Reshaping a nanobody against a Tudor domain-containing protein

Our target comes from a Tudor domain-containing protein of Clytia hemisphaerica: MLKNGEHVAAIWLQDDGTYSWYLGVICDVYGDHANVSYLKQTDKVGVHWVFPEEVEVQQTSFEQIMASGFEVKYTQSGVRIRCSIEKAFAEELSN

Our starting binder is a nanobody of 113 residues: QVQLVESGGGLVQPGRSLRLSCAASGYTIRYESMAWYRQAPGKQRELVASIFSDGTTLYADSVKGRFTISRDNGKNTVYLQMNSLKPEDTAVYYCNVIARNYWGQGTQVTVSS

Structure prediction before any mutation:
Amino acid sequence: MLKNGEHVAAIWLQDDGTYSWYLGVICDVYGDHANVSYLKQTDKVGVHWVFPEEVEVQQTSFEQIMASGFEVKYTQSGVRIRCSIEKAFAEELSN
Amino acid sequence: QVQLVESGGGLVQPGRSLRLSCAASGYTIRYESMAWYRQAPGKQRELVASIFSDGTTLYADSVKGRFTISRDNGKNTVYLQMNSLKPEDTAVYYCNVIARNYWGQGTQVTVSS
């Protein structure tokens, strides 16, 4: 069951027709979707992320959510909060 | 309507303590990751302390060991306990809901002889 504050990995169709996954935090949960606040990826493999300067909240269908409730580690870098997920897990999400 | 209200600031001598509060209304912060920032005149805003939804806490190096962030979900409030205050801690302190970028209006802390 999805809950506010949980981390999710959600899949999105890109402009070039490919799919990418993104790390987000659940803000609100509804019957068939959630509002998710998305982080910005800072590496190639999806291990390292930051909260963006401008919050990006998007309505996200439950069908887009590949994973939820996994562990995320936080660190501070200047004014930005950075986070990381386990490398093996990020590789698994990328197949 | 979401509102964050900081309180507990003031003028204190070096070496003393203050406890800041950030009371939320209009939504429940139980599941939110929360942060305290500060901004001194003429300086960029800096991250001071964070408490995440899983209870993990982080601190800036300049305050580690002196400041403690905590929350009381029953009061819908986040706290910043500030011990061993220094003149360099003088700033306006803001609380923030990280994932939603909600900000309070700030509370002034002045540490001066």

The site lies mostly on the target's strands, and we number each chain sequentially, without an antibody scheme. In the binder's CDR3 loop, Ile98 rests against target Phe51 and Ile81, Ala99 against target Val25, and Arg100 pairs with target Asp28. From CDR2, Phe52 and Leu58 meet target Tyr74, while framework Leu47 lies against target Gln76 and Ile81.

All the structures and binding outcomes here are computed predictions, not measurements. Each round makes one or more swaps in the best design so far, which we call the template.

We begin with N101G, which is predicted to enhance affinity. Asn101 in CDR3 leans on target Val55, whereas glycine only grazes it. Losing contact does not explain a gain, though glycine's flexible backbone may help the loop settle. This becomes the template.

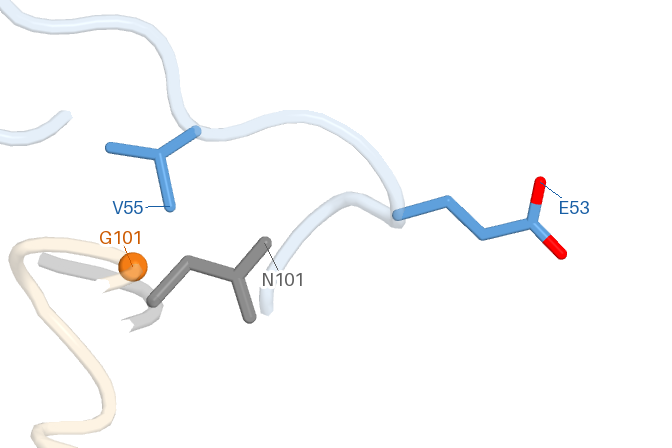
N101G beside target Glu53 and Val55, with the old side chain gray, the new one orange and target residues blue. Throughout, dashed lines are the polar contacts of just the one model drawn; some don't hold up in repeat predictions, and the text doesn't count them.

If F52Y/I98L/A99G is made, the binder is expected to bind far worse. The original residues cover target Tyr74, Ile81, Phe51 and Val25, and the variant cannot be placed reliably on the target. With three swaps together, we cannot assign the blame.

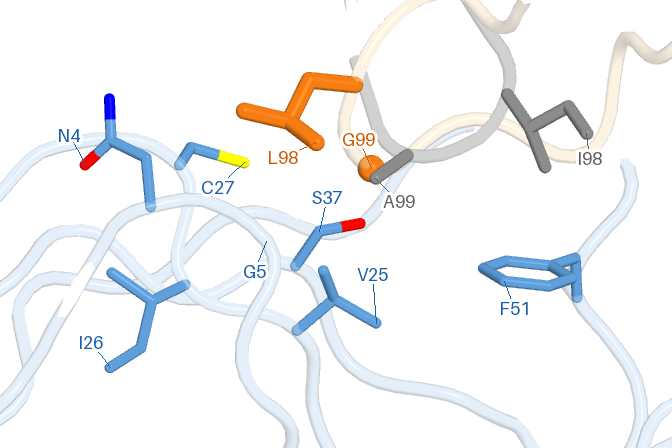
A99G and I98L near target Val25, Cys27, Ser37 and Phe51.

Taken on its own, S50F appears in the model to disfavor binding strongly. Ser50 in CDR2 just brushes target Ile81, and with phenylalanine no dependable complex emerges. Binder Phe52 and Ile98 already press on that isoleucine, so an added ring may be crowded among these neighbors.

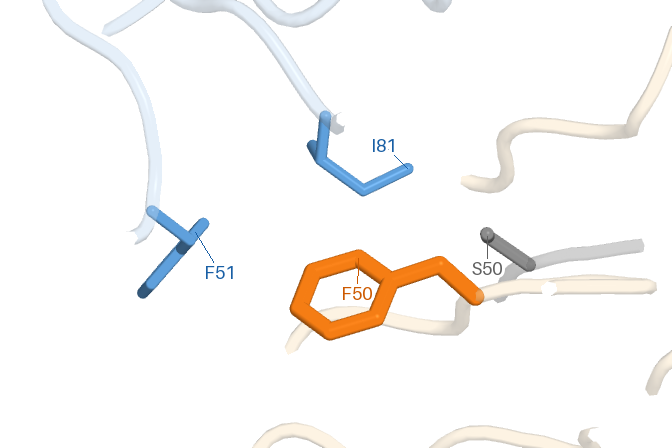
S50F beside target Phe51 and Ile81.

With G101K, the binder's predicted hold loosens. Lysine restores packing against target Val55 and adds a hydrogen bond to the backbone of target Pro52. Those added contacts do not account for the loss; perhaps glycine's freedom is worth more. We keep Gly101.

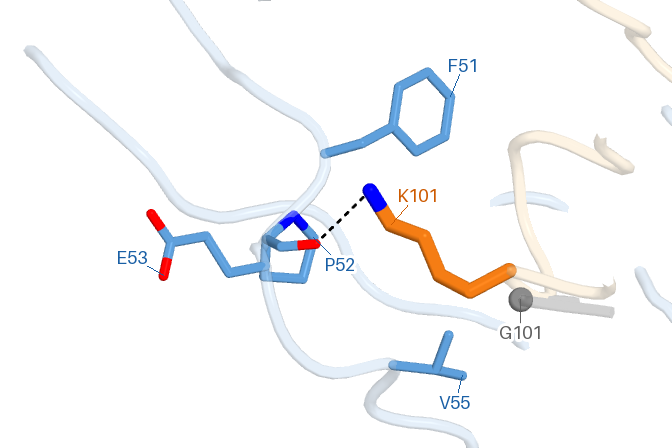
G101K among target Phe51, Pro52, Glu53 and Val55.

Next, Y31S/L58H/R100H: a far worse binder, by prediction. In the template, Tyr31 of CDR1 touches target Asn4, Leu58 lies along target Tyr74 to Gln76, and Arg100 forms the salt bridge to target Asp28. The variant's position is too uncertain to tell which change matters.

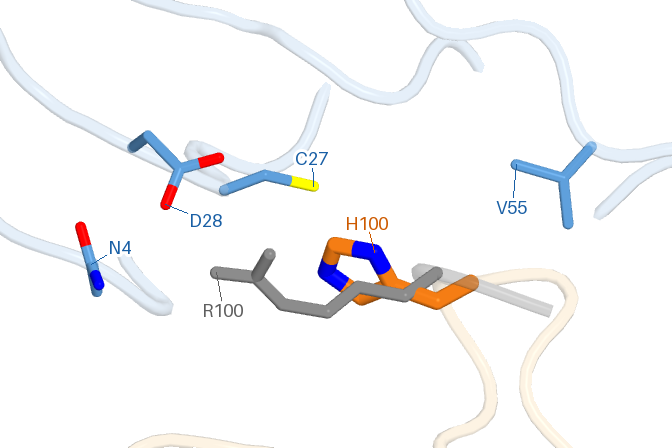
R100H laid onto the template's pose, near target Cys27 and Asp28.

Variant L58N/I98L/R100E is computed to lower affinity sharply, and it has no clear docking position. Asparagine makes a hydrophobic contact polar, and glutamate brings a negative charge to where arginine meets target Asp28. Repulsion is plausible, although this round does not isolate it.

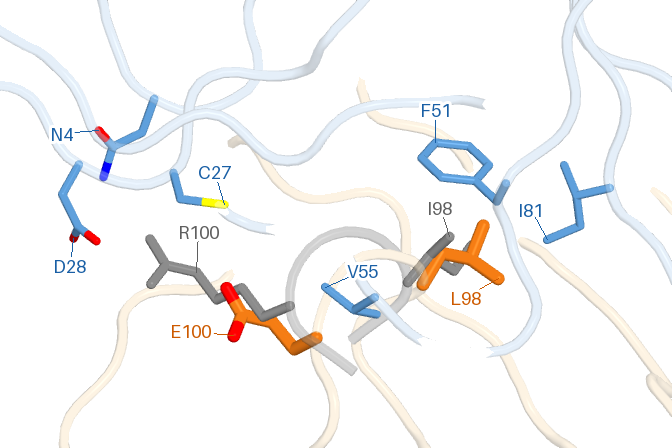
R100E and I98L overlaid on the template's pose, with target Cys27, Asp28, Phe51 and Ile81.

If we make L58V/Y59R/R100H, predicted binding is much worse. Binder Tyr59 only skims target Gln76, but the other swaps again replace Leu58 along the target strand and Arg100 in the salt bridge. No trustworthy arrangement shows what the new residues do.

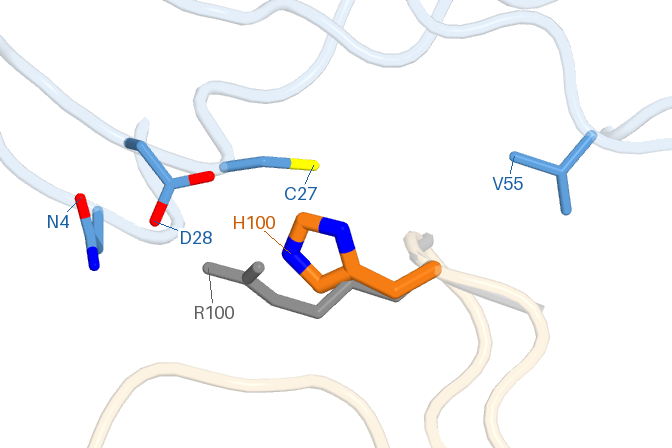
R100H placed on the template's pose, beside target Asn4, Cys27, Asp28 and Val55.

By itself, R100Q appears to weigh heavily against binding in the model. Besides its salt bridge, Arg100 lies against target Cys27 and hydrogen-bonds to that residue's backbone. Glutamine can donate hydrogen bonds but is shorter and uncharged, which may be why no convincing complex forms.

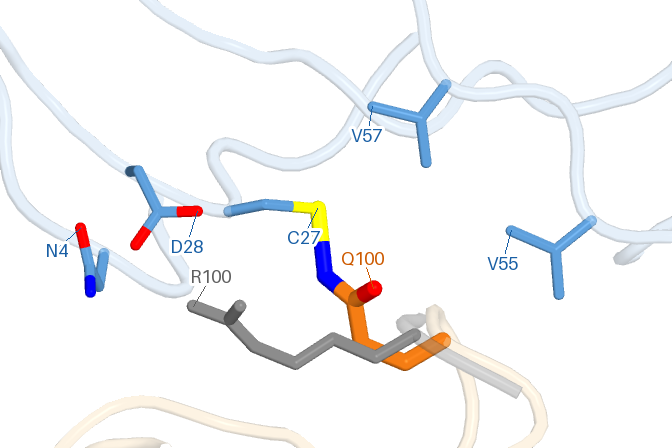
R100Q near target Cys27, Asp28 and Val57.

With R100L, the modelled grip loosens greatly, and the binder's placement is unresolved. Leucine could offer packing against target Cys27, but its side chain supplies neither the hydrogen bond nor the charge. Hydrophobic contact alone seems insufficient here.

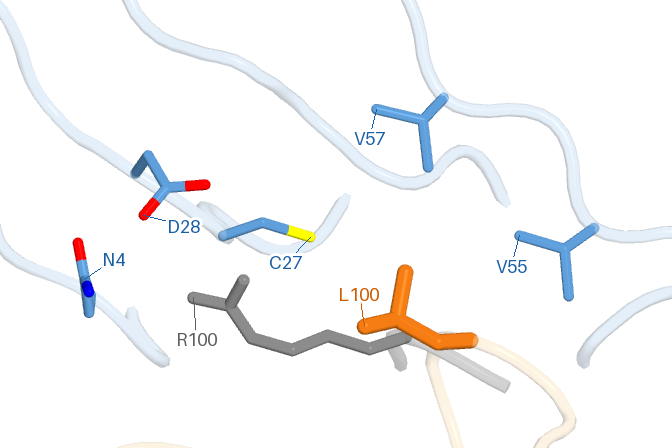
R100L near target Cys27, Asp28 and Val55.

Now A99R: a much weaker predicted binder. Ala99 sits against target Val25 while its backbone hydrogen-bonds to target Ser37. The variant has no reliable fit, and we might infer that a charged side chain suits this hydrophobic spot poorly.

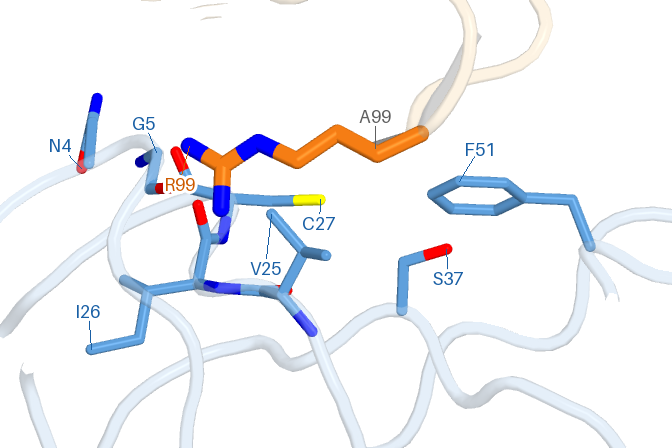
A99R laid onto the template's pose, among target Val25, Cys27, Ser37 and Phe51.

Variant S50D is predicted to be strongly affinity-lowering. Serine's light touch on target Ile81 gives way to an ill-defined complex. A likely cost is stripping water from a carboxylate beside a nonpolar side chain.

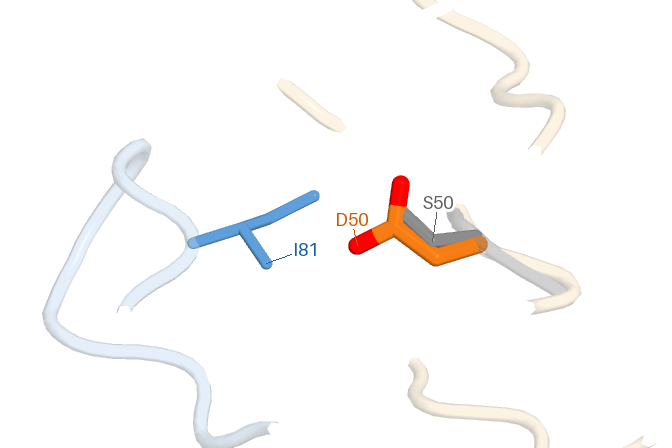
S50D beside target Ile81.

If F52S/A99I/G101L is made, we expect far poorer binding. The binder gives up a ring against target Tyr74 and Ile81, gains a branched residue by target Val25, and loses its flexible glycine. Without a credible structure, these effects cannot be separated.

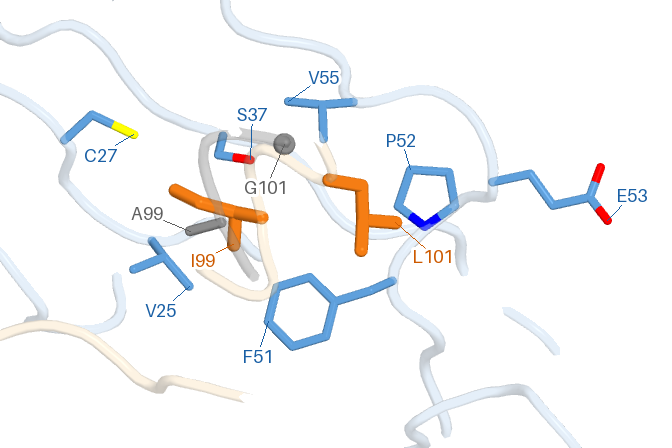
A99I and G101L overlaid on the template's pose, with target Val25, Ser37, Phe51 and Val55.

Taken together, D54F/A99L/R100H appears to disfavor binding severely, and the prediction settles on no arrangement. Binder Asp54 has no lasting target contact to lose, whereas Ala99 and Arg100 both do. Given the single swaps at 100, removing arginine could be enough.

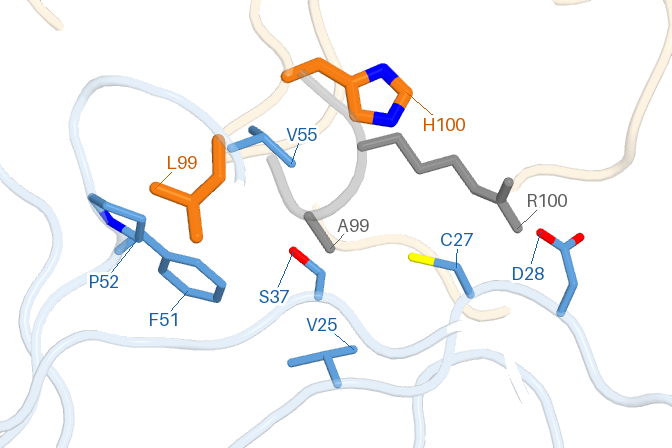
A99L and R100H placed on the template's pose, near target Val25, Cys27, Asp28 and Ser37.

With L58R, the computed hold weakens drastically. Leucine lies across target Tyr74, Thr75 and Gln76, and with arginine the docking becomes uncertain. This stretch of strand seems to prefer a compact nonpolar partner.

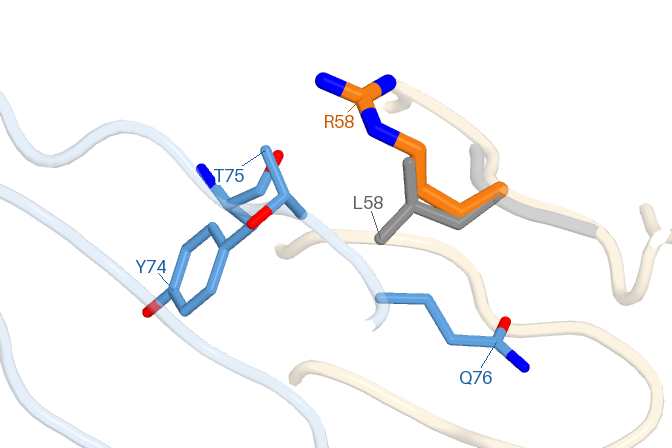
L58R laid onto the template's pose, along target Tyr74, Thr75 and Gln76.

Next, S50F/F52N/I98L: a better predicted binder, and our new template. Phe50 now covers target Tyr74 and Ile81, taking over from Phe52, whose replacement makes no steady contact. Leu98 keeps target Phe51 but leaves target Ile81. In the framework, Glu46 gains packing and Leu47 a backbone hydrogen bond with target Val79, while Leu47 slips off target Gln76.

Remember that S50F alone fares very badly. Its companions probably make room for the ring, so the worth of a swap depends on its neighbors.

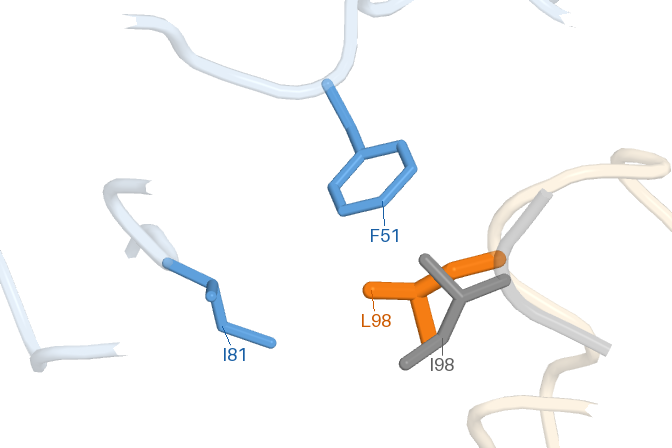
I98L beside target Phe51 and Ile81.

Variant N52F/L98V/G101N is modelled as greatly affinity-lowering, with no secure placement. It shortens the side chain facing target Phe51, removes the helpful glycine and puts rings at both binder positions 50 and 52. That fits our crowding idea without proving it.

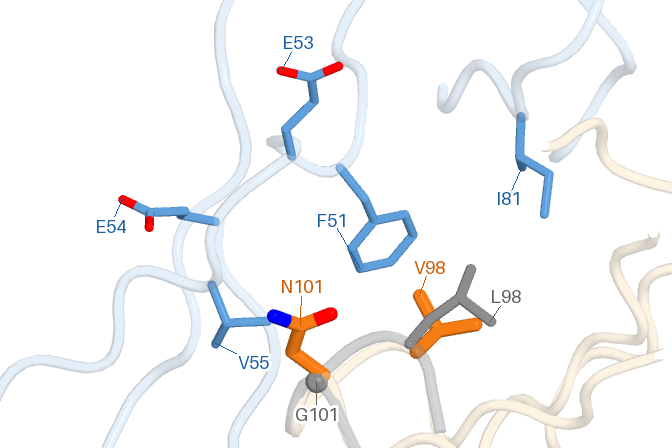
L98V and G101N overlaid on the template's pose, with target Phe51, Val55 and Ile81.

If S33A/M34V/A99Y is made, the binder is predicted to bind better, and we carry all three forward. Tyr99 keeps alanine's contact with target Val25 and backbone bond to target Ser37, and also reaches target Phe51. The framework trades its contacts with target Val79 for Leu47's earlier packing on target Gln76.

In CDR1, Ser33 grazes target Tyr74, but neither Ala33 nor Val34 makes a lasting contact. Aromatic packing is the tempting explanation, though the CDR1 swaps could help indirectly.

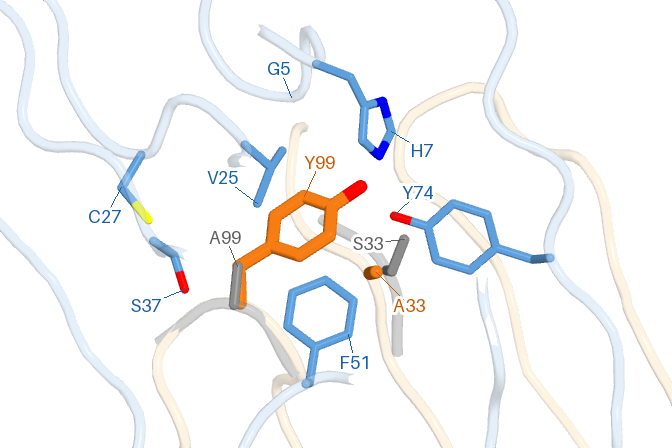
A99Y and S33A among target His7, Val25, Ser37, Phe51 and Tyr74.

As a group, F50S/L98I/Y99A appears to disfavor predicted binding strongly. The binder sits differently: Ser50 hydrogen-bonds to target Asn4, Ile98 moves to target Asn4, Gly5, Val25 and Cys27, and Ala99 retains only its backbone bond. With no ring at binder position 50 or 52, the original orientation has probably lost an anchor.

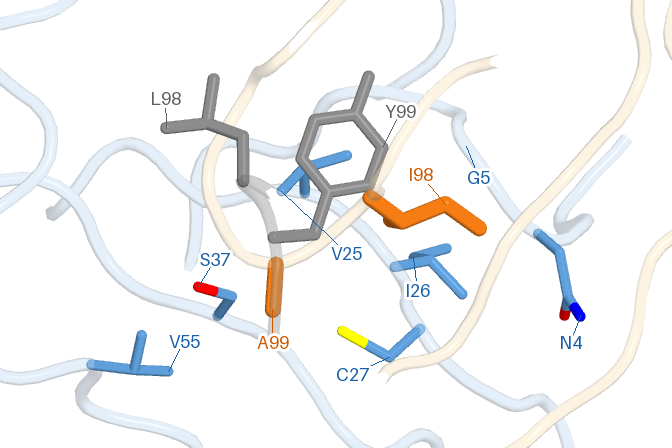
Y99A and L98I near target Asn4, Gly5, Val25, Cys27 and Ser37.

With S53G/L98P/G101N, the expected hold becomes far looser. Gly53 loses serine's faint touch on target Gly5, yet Pro98 still meets target Phe51, binder Phe50 joins it, and Asn101 regains target Val55. The contacts do not explain the drop. All three swaps alter backbone flexibility, so loop shape may be responsible.

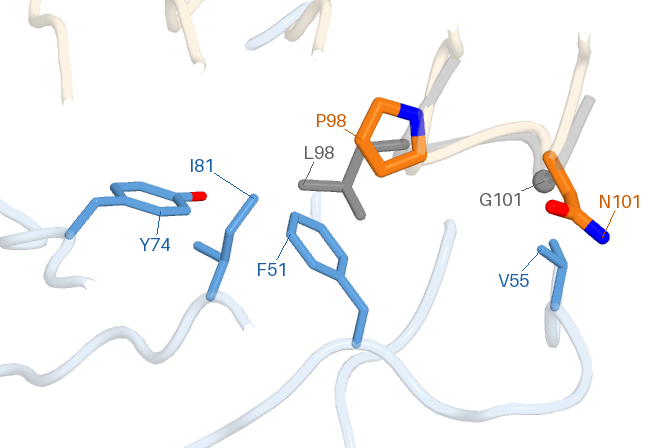
L98P and G101N with target Phe51, Val55, Tyr74 and Ile81.

The best design overall carries S33A/M34V/S50F/F52N/I98L/A99Y/N101G. Its interface is confidently modelled, with Asn52 now resting against target Tyr74, and it is predicted to bind far better than the start.

Here is its sequence: QVQLVESGGGLVQPGRSLRLSCAASGYTIRYEAVAWYRQAPGKQRELVAFINSDGTTLYADSVKGRFTISRDNGKNTVYLQMNSLKPEDTAVYYCNVLYRGYWGQGTQVTVSS

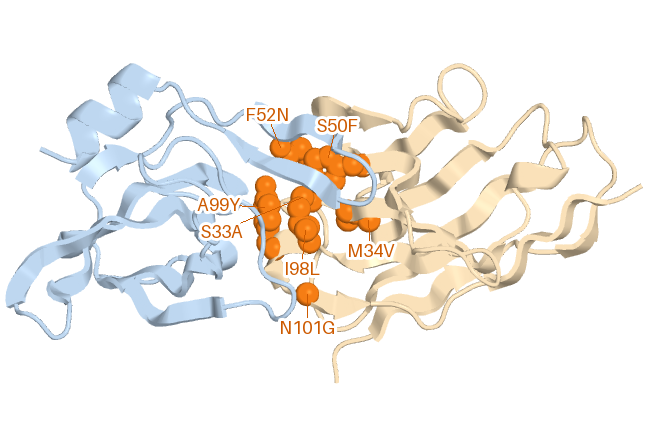
The whole final complex, with the target pale blue, the binder pale orange and side chains that differ from the start as orange spheres.

So what does this target want? The predictions favor arginine at binder position 100, facing target Cys27 and Asp28, and leucine at 58, along target Tyr74 and Thr75. They favor one CDR2 phenylalanine over target Tyr74 and Ile81, best placed at 50 when Asn52 and Leu98 accompany it. In the preferred combination, binder Leu98 and Tyr99 cover the hydrophobic patch of target Phe51 and Val25, with glycine at binder position 101. Binder Tyr31 and Leu47 complete the interface.

The predictions argue against replacing Arg100, against aspartate at 50 or arginine at 58 or 99, and against adding Phe50 while Phe52 and Ile98 remain. At position 101, they prefer glycine even to side chains that touch more of the target.